Q: The target is ribosomal RNA small subunit methyltransferase D from a Betaproteobacteria bacterium.

Target sequence: MRQTLFNWLGQELHGKTCLDLFAGSGALGFEALSRGSPAVVMVEQNPAVYRALSSNAALLNATRARLLRMDARQFLAQNVQRFEVIFLDPPYGQGWLEKLLPLLGSHLATGGVVYAEAEHELADLPNWRVFKHGKAGGVHYHLLKCADET

Starting minibinder: MEKLLVIYDLIDKNGKIFPGAIVIPVKNEKEAEKVAEEIEKIFEKNKSLRRLIIFNPRFLRRFRRRR

This is the structural model for those sequences.
Amino acid sequence: MRQTLFNWLGQELHGKTCLDLFAGSGALGFEALSRGSPAVVMVEQNPAVYRALSSNAALLNATRARLLRMDARQFLAQNVQRFEVIFLDPPYGQGWLEKLLPLLGSHLATGGVVYAEAEHELADLPNWRVFKHGKAGGVHYHLLKCADET
Amino acid sequence: MEKLLVIYDLIDKNGKIFPGAIVIPVKNEKEAEKVAEEIEKIFEKNKSLRRLIIFNPRFLRRFRRRR
Repeated sequence: MRQTLFNWLGQELHGKTCLDLFAGSGALGFEALSRGSPAVVMVEQNPAVYRALSSNAALLNATRARLLRMDARQFLAQNVQRFEVIFLDPPYGQGWLEKLLPLLGSHLATGGVVYAEAEHELADLPNWRVFKHGKAGGVHYHLLKCADET
Repeated sequence: MEKLLVIYDLIDKNGKIFPGAIVIPVKNEKEAEKVAEEIEKIFEKNKSLRRLIIFNPRFLRRFRRRR
């Protein structure tokens, strides 16, 4: 699953800053750093999960990770940075994809992509084009580009 | 002394995520590879596994040296 994602993004992420909006333990963001991403912003709202994320960053000495204990929508409302890759791996069944996808376009650098995980294949997404899709077990993973290139 | 770092997320039936980390001391890269394979087998049997990453010593050195 993660190997397929990084095959799609490239095995190395030099020059590609990343945002991990639902960081959890930090696995995706830390892997991006290990593949050469110069900086990853990791957002996690849950205090206990954030403490684990912070502890993991310390164990890795992940000086290029910026950890933020924030709600994902709160982060997007104040963020002015654009990212080459956004990891969107929210808790399932809570409508996060529908809430956040309309907001992400203005947070992508030119040519940037969103990696999205869902319990089902994503379809009929306003303003987004799915250009890669895979399935592993009950998880569907996608690479998205903004459809509005004008 | 080298180390192997295991970072994981487990998810329960209600969708609650339980993150964690395990630090395992290892003598060298070869031991790290053997231990990592054993850890992967154990975690792959766990139906609650959502995410697993294992940093062996070689990857930990690359991680810290990325610019």

A: All structures and binding effects here are computed predictions, and none has been measured.

Q: The first step is p.Ile7Val, at a binder strand residue resting against the target's Ser25, Asn56 and Leu60. Does it improve or worsen predicted binding?

A: It worsens it, so the starting design remains the running best. The variant has no reliable placement on the target. Valine is one carbon shorter and may underfill this spot.

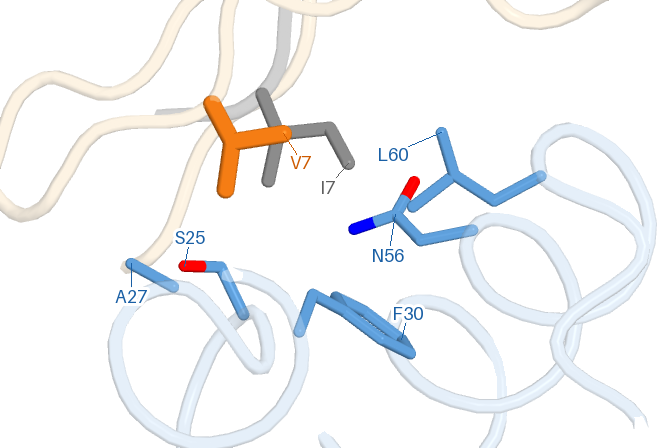
Close-up of p.Ile7Val (old side chain gray, new orange), with target Ser25, Asn56 and Leu60 in blue. These views use one predicted model apiece and draw its polar contacts as dashes; the description keeps to bonds found in a majority of the models.

Q: Binder Leu5, on the same strand, lies against target Leu59 and Leu60. Is the binder predicted to bind better with p.Leu5Val?

A: Yes, far better, and this becomes the running best. Val5 touches the same two leucines, while binder Arg62 gains contacts with target Ser34 and Arg64. Valine's branched shape suits strands and may help the binder seat itself.

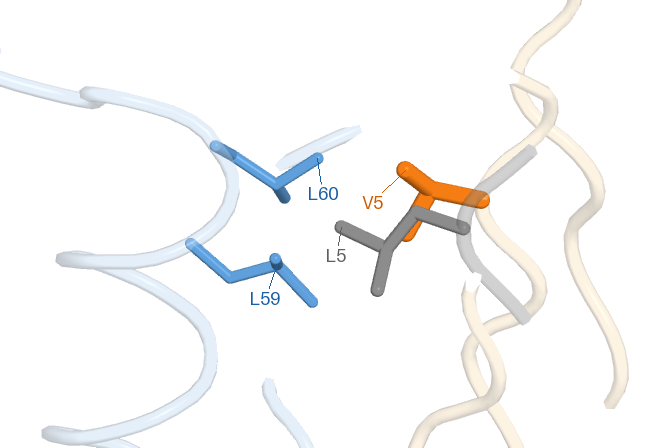
Close-up of p.Leu5Val with target Leu59 and Leu60.

Q: Binder Lys3 only grazes target Leu59. With p.Lys3Leu, would the modelled binder hold on more firmly?

A: No, much less firmly, so Lys3 stays. Leucine finds no lasting contact, and binder Phe63 loses target Phe30. These small changes do not readily explain so large a drop.

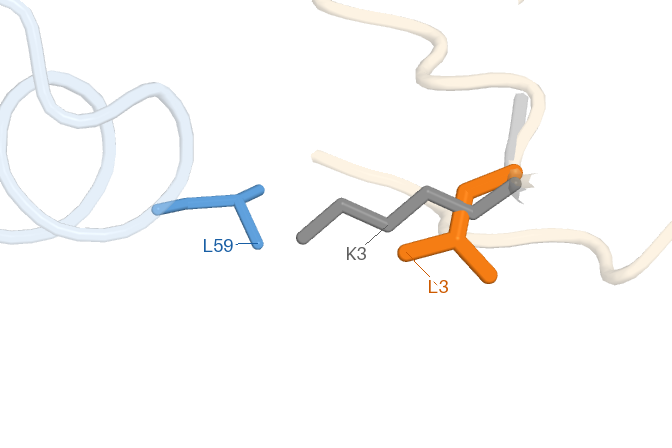
Close-up of p.Lys3Leu with target Leu59.

Q: Binder Ile17 brushes target Val49, and binder Phe63, in a helix, sits against target Phe30, Leu33, Ser34, Leu60 and Ala62. Does p.Ile17Leu/p.Phe63Tyr weaken predicted binding?

A: Yes, it does, and neither is kept. Leu17 settles onto Val49. Tyr63 hydrogen-bonds to the Phe30 backbone but no longer packs against Phe30 or Leu60. A hydroxyl may suit this mostly nonpolar patch poorly, though the pair cannot be separated here.

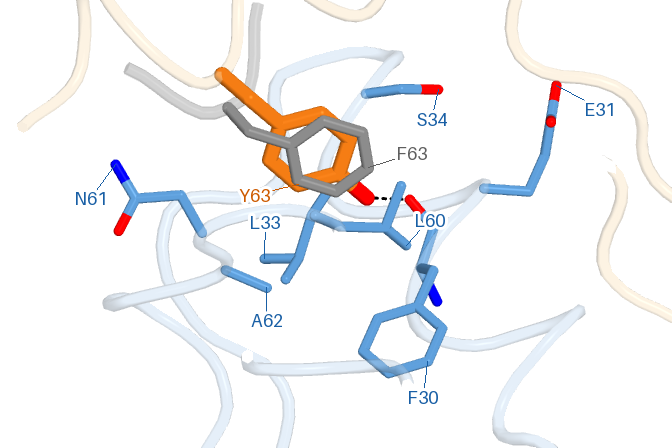
Close-up of p.Phe63Tyr with target Phe30, Leu33, Ser34, Leu60 and Ala62.

Q: Binder Arg51 lies on target Ala27 and Leu28 and forms salt bridges with Asp89 and Glu117. Imagine the running best with p.Ile17Leu/p.Arg51Ile. How would its computed affinity compare?

A: Much lower, so both are dropped. Leu17 again meets Val49, but Ile51 only skims target Arg2, and the binder shifts. Losing the positive charge that paired with two acids is the likelier cause.

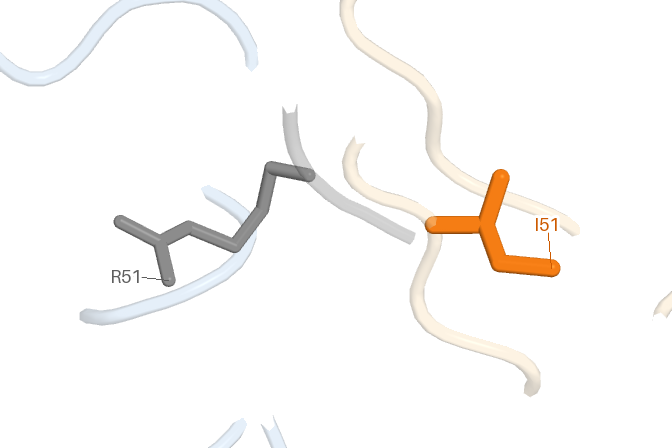
Close-up of p.Arg51Ile, with the old binder laid onto the new pose and no target residue near enough to draw.

Q: Does p.Arg51Tyr, replacing that same salt-bridging arginine, weaken or strengthen the predicted association?

A: It weakens it greatly, and Arg51 stays. Tyrosine hardly reaches target Arg2, and the binder moves, pulling its Ile7 off target Ser25, Ala27 and Leu60. Bulk apparently cannot stand in for charge.

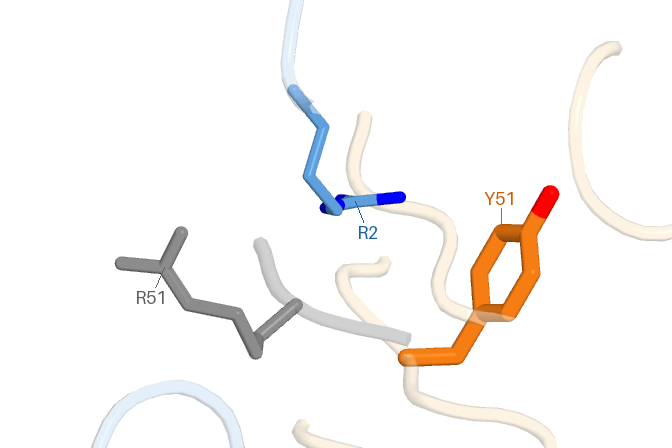
Close-up of p.Arg51Tyr with target Arg2, the old binder laid onto the new pose.

Q: Binder Leu52 has no stable contact, while binder Phe55 touches target Phe30, Glu31, Ser34 and Leu60. Does p.Leu52Ile/p.Phe55Met improve or worsen predicted binding?

A: It worsens it sharply, and both are dropped. The Ile52 backbone hydrogen-bonds to target Arg2, but Met55 retains only Phe30 and Ser34. A flexible chain may cover this surface less well than a ring, though either replacement could contribute.

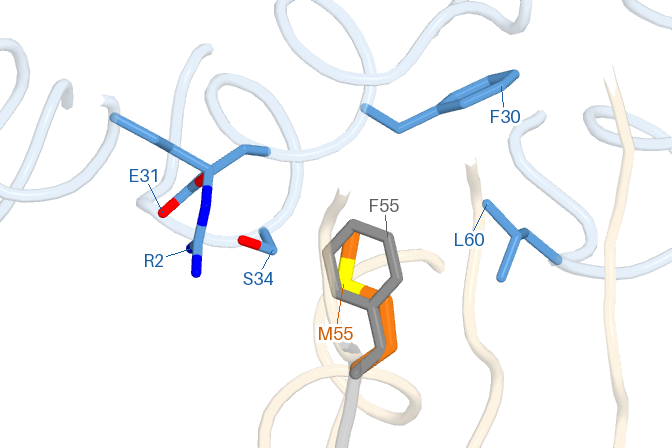
Close-up of p.Phe55Met with target Phe30, Glu31, Ser34 and Leu60.

Q: Binder Ile7 now touches target Ser25, Ala27, Asn56 and Leu60, and binder Ile17 grazes target Val49. Is predicted binding better with p.Ile7Asp/p.Ile17Leu?

A: No, far worse, and neither is kept. No dependable pose emerges. Aspartate is the likelier culprit, since burying a charge against alanine and leucine is costly.

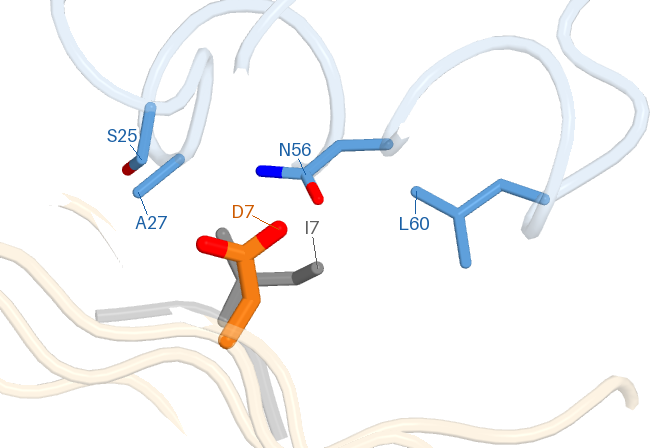
Close-up of p.Ile7Asp with target Ser25, Ala27, Asn56 and Leu60, the variant laid onto the earlier pose.

Q: Binder Ile7 and Phe63 both reach target Leu60, within their separate patches. Would p.Ile7Val/p.Phe63Tyr give a firmer modelled hold?

A: No, a much looser one, so both original residues stay. The binder moves, Val7 keeps only target Ser25 and Ala27, and Tyr63 has no lasting partner. Disturbing two nonpolar anchors together probably unseats it.

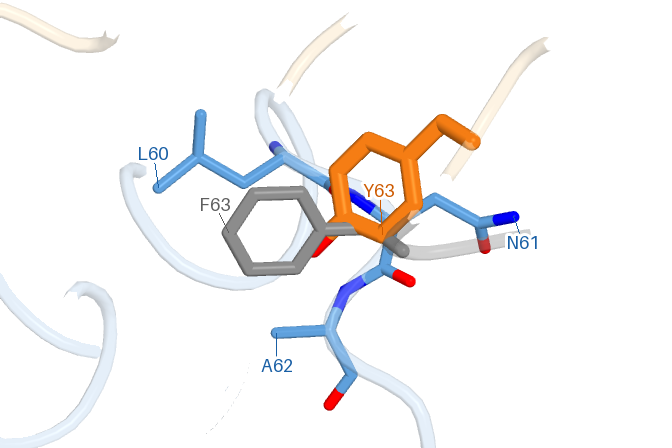
Close-up of p.Phe63Tyr with target Leu60, Asn61 and Ala62, the old binder laid onto the new pose.

Q: Binder Arg51 pairs with target Asp89 and Glu117, and binder Ile53 rests on target Arg2, Ala27 and Glu31. Does p.Arg51Ile/p.Ile53Leu weaken predicted binding?

A: Yes, severely, and both are dropped. In a shifted pose, Ile51 just brushes Arg2 and Leu53 holds nothing consistently. The missing salt bridges could account for this, leaving the role of Leu53 uncertain.

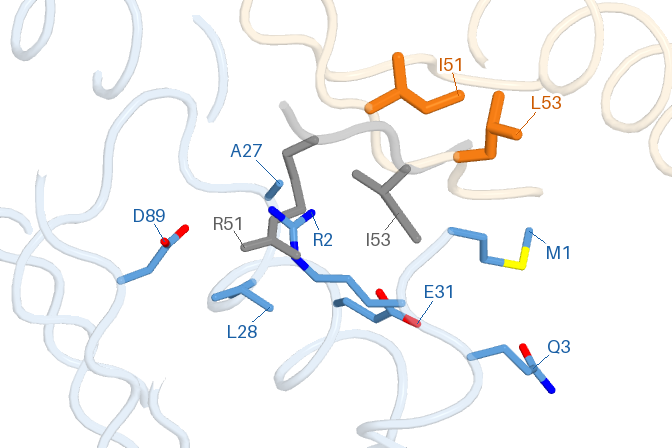
Close-up of p.Arg51Ile/p.Ile53Leu with target Arg2, Ala27, Glu31 and Asp89.

Q: Suppose the only replacement is p.Phe63Tyr, at the binder ring lying against target Phe30, Leu33 and Leu60. How would the computed affinity compare?

A: Much lower, so Phe63 stays. Tyr63 loses the patch, and the displaced binder brings its Arg62 near the like-charged target Arg35. The hydroxyl alone seems enough to spoil the fit. The contacts leave unclear why the loss is milder alongside p.Ile17Leu.

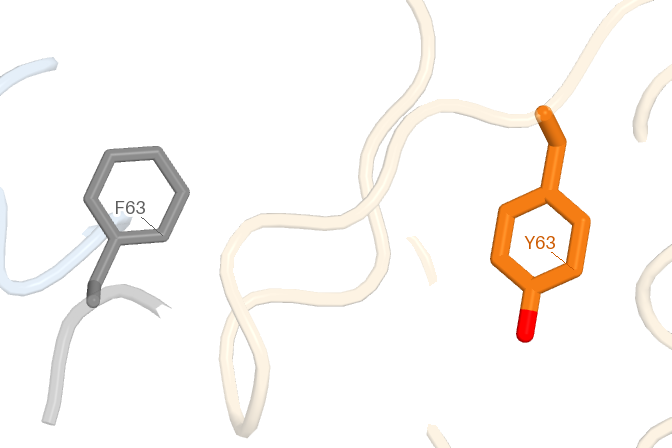
Close-up of p.Phe63Tyr, with the old binder laid onto the new pose and no target residue within drawing range.

Q: Binder Ala21 lightly touches target Asn56 and Leu59, and binder Phe63 covers the patch around target Phe30. Does p.Ala21Thr/p.Phe63Gln weaken or strengthen the modelled association?

A: It weakens it greatly, and neither is kept. Thr21 hydrogen-bonds to Asn56, but Gln63 merely grazes target Leu60. The new bond probably cannot repay the lost aromatic packing.

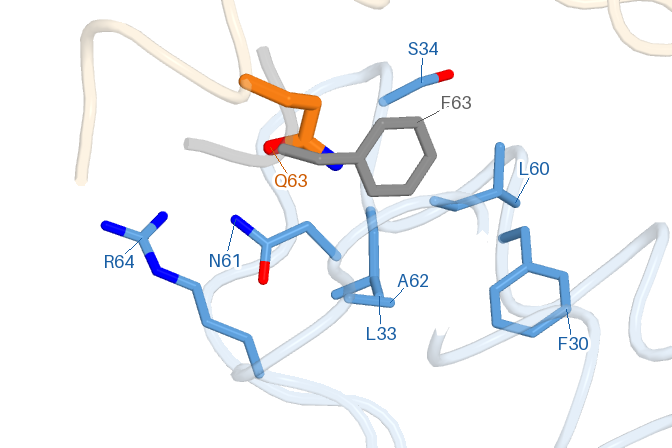
Close-up of p.Phe63Gln with target Phe30, Leu33, Ser34 and Leu60.

Q: The binder's own Leu60, in a helix, makes faint contact with the target's Leu60. Does p.Leu60Lys improve or worsen predicted binding?

A: It worsens it greatly, and leucine stays. Lysine finds no stable partner, the pose changes, and binder Arg62 leaves target Ser34 and lies near Arg35. The leucine may help position its helix, a job a charged residue would do poorly.

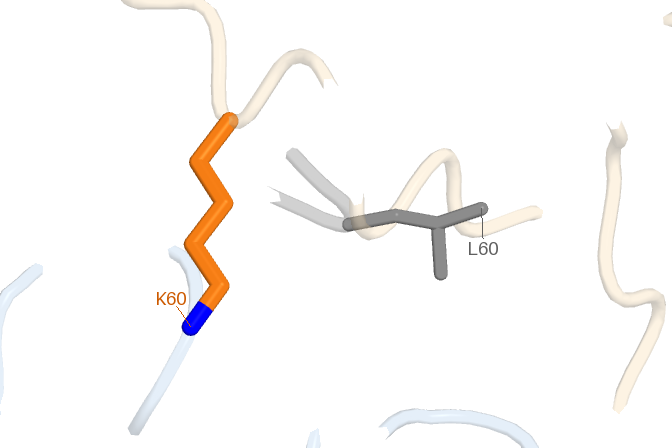
Close-up of p.Leu60Lys, with the old binder laid onto the new pose and no target residue close enough to show.

Q: Binder Arg51 bridges target Asp89 and Glu117, while binder Phe63 lies against target Phe30 and its neighbours. Is predicted binding better with p.Arg51Tyr/p.Phe63Thr?

A: No, worse, and both are dropped. The binder shifts, with Tyr51 skimming target Ala27 and Thr63 making no steady contact. Both anchors appear lost, and the contacts do not explain why the drop is smaller than with p.Arg51Tyr alone.

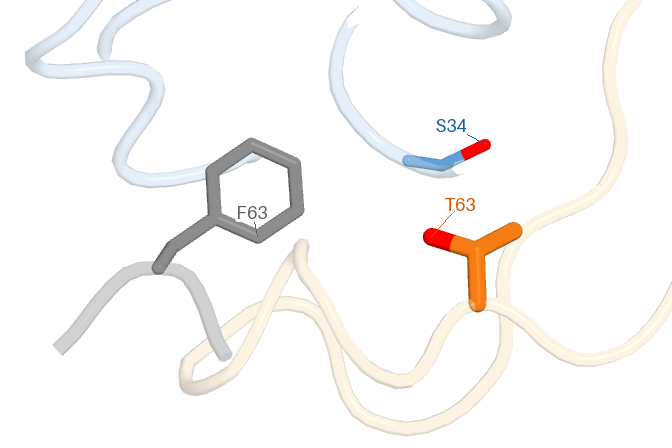
Close-up of p.Phe63Thr with target Ser34, the old binder laid onto the new pose.

Q: Binder Asp9 rests on target Ser25, hydrogen-bonding to its side chain and backbone. Would the modelled hold be firmer with p.Asp9Glu?

A: No, less firm, so Asp9 stays. Glutamate keeps those bonds, but binder Ile7 loses target Ala27, and binder Arg50 loses target Tyr92 and Glu117. The extra length may nudge the sheet out of place.

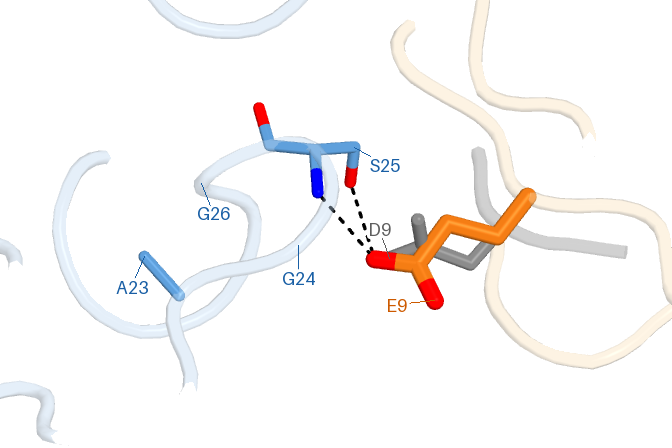
Close-up of p.Asp9Glu with target Gly24, Ser25 and Gly26.

Q: Binder Arg50 forms salt bridges with target Asp89 and Glu117, hydrogen-bonds to the Pro90 backbone and leans on Tyr92. Binder Arg64 has no regular partner. Does p.Arg50Tyr/p.Arg64Glu weaken predicted binding?

A: Yes, greatly, and neither is kept. The binder moves, and neither new residue holds the target. Losing the Arg50 network is the likelier cause, although the charge reversal at 64 may contribute.

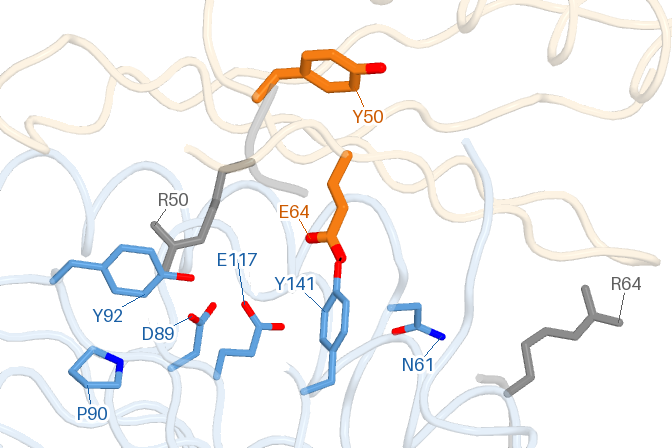
Close-up of p.Arg50Tyr/p.Arg64Glu with target Asp89, Pro90, Tyr92 and Glu117.

Q: Binder Ala21 just reaches target Asn56 and Leu59. How would the computed affinity compare with p.Ala21Arg?

A: Much lower, so Ala21 stays. Arginine hydrogen-bonds to target Ser55 and Asn56 and lies on Leu59, yet the pose shifts. Binder Val23 loses Leu59, and binder Arg51 loses target Ala27 and Leu28. The long side chain probably displaces more useful contacts than it makes.

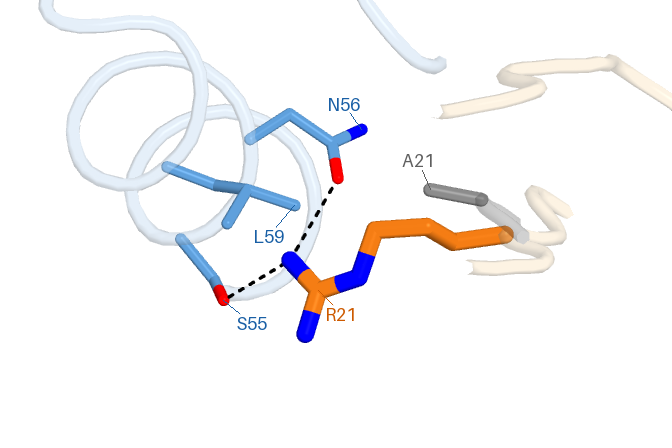
Close-up of p.Ala21Arg with target Ser55, Asn56 and Leu59.

Q: Binder Ile17 brushes target Val49, and binder Pro19 sits against target Ser25, Val49 and Ala52. Does p.Ile17Gln/p.Pro19Ala weaken or strengthen the predicted association?

A: It strengthens it, and both join Val5 in the running best. Gln17 packs against Val49, while Ala19 keeps only Ser25. Removing proline may relax the strand, and glutamine may suit a partly exposed edge, but neither can be credited alone.

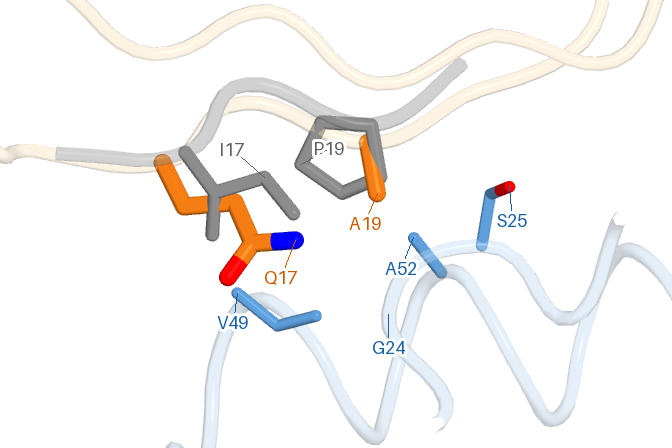
Close-up of p.Ile17Gln/p.Pro19Ala with target Gly24, Ser25, Val49 and Ala52.

Q: Which design is best overall?

A: The one carrying p.Leu5Val/p.Ile17Gln/p.Pro19Ala. It is predicted to bind far better than the start, with a confidently modelled interface.

Final sequence: MEKLVVIYDLIDKNGKQFAGAIVIPVKNEKEAEKVAEEIEKIFEKNKSLRRLIIFNPRFLRRFRRRR

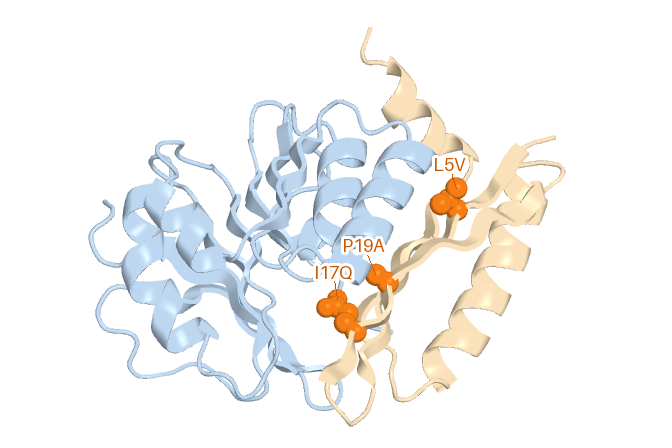
The whole final complex, with the target pale blue, the binder pale orange and side chains differing from the start as orange spheres.

Q: What does this target want from a binder?

A: The predictions favor arginines at binder positions 50 and 51, facing target Asp89 and Glu117, and phenylalanines at 55 and 63, against target Phe30 and Leu60. They favor branched nonpolar strand residues: Val5 on target Leu59 and Leu60, Ile7 by target Ser25, Ala27 and Asn56, and Ile53 on target Ala27 and Glu31. A short acid at binder position 9 suits target Ser25, and binder Arg62 reaches target Glu12 and Ser34. Binder Gln17 and Ala19 are favored as a pair, and the support for Arg50, Ile53 and Phe55 likewise comes from combined replacements.

The predictions disfavor removing the arginine charges at binder positions 50 and 51, polar groups at 63, a shorter or charged residue at 7, a longer acid at 9 and bulk at 21. They also favor keeping binder Lys3 and Leu60, although both hardly touch the target.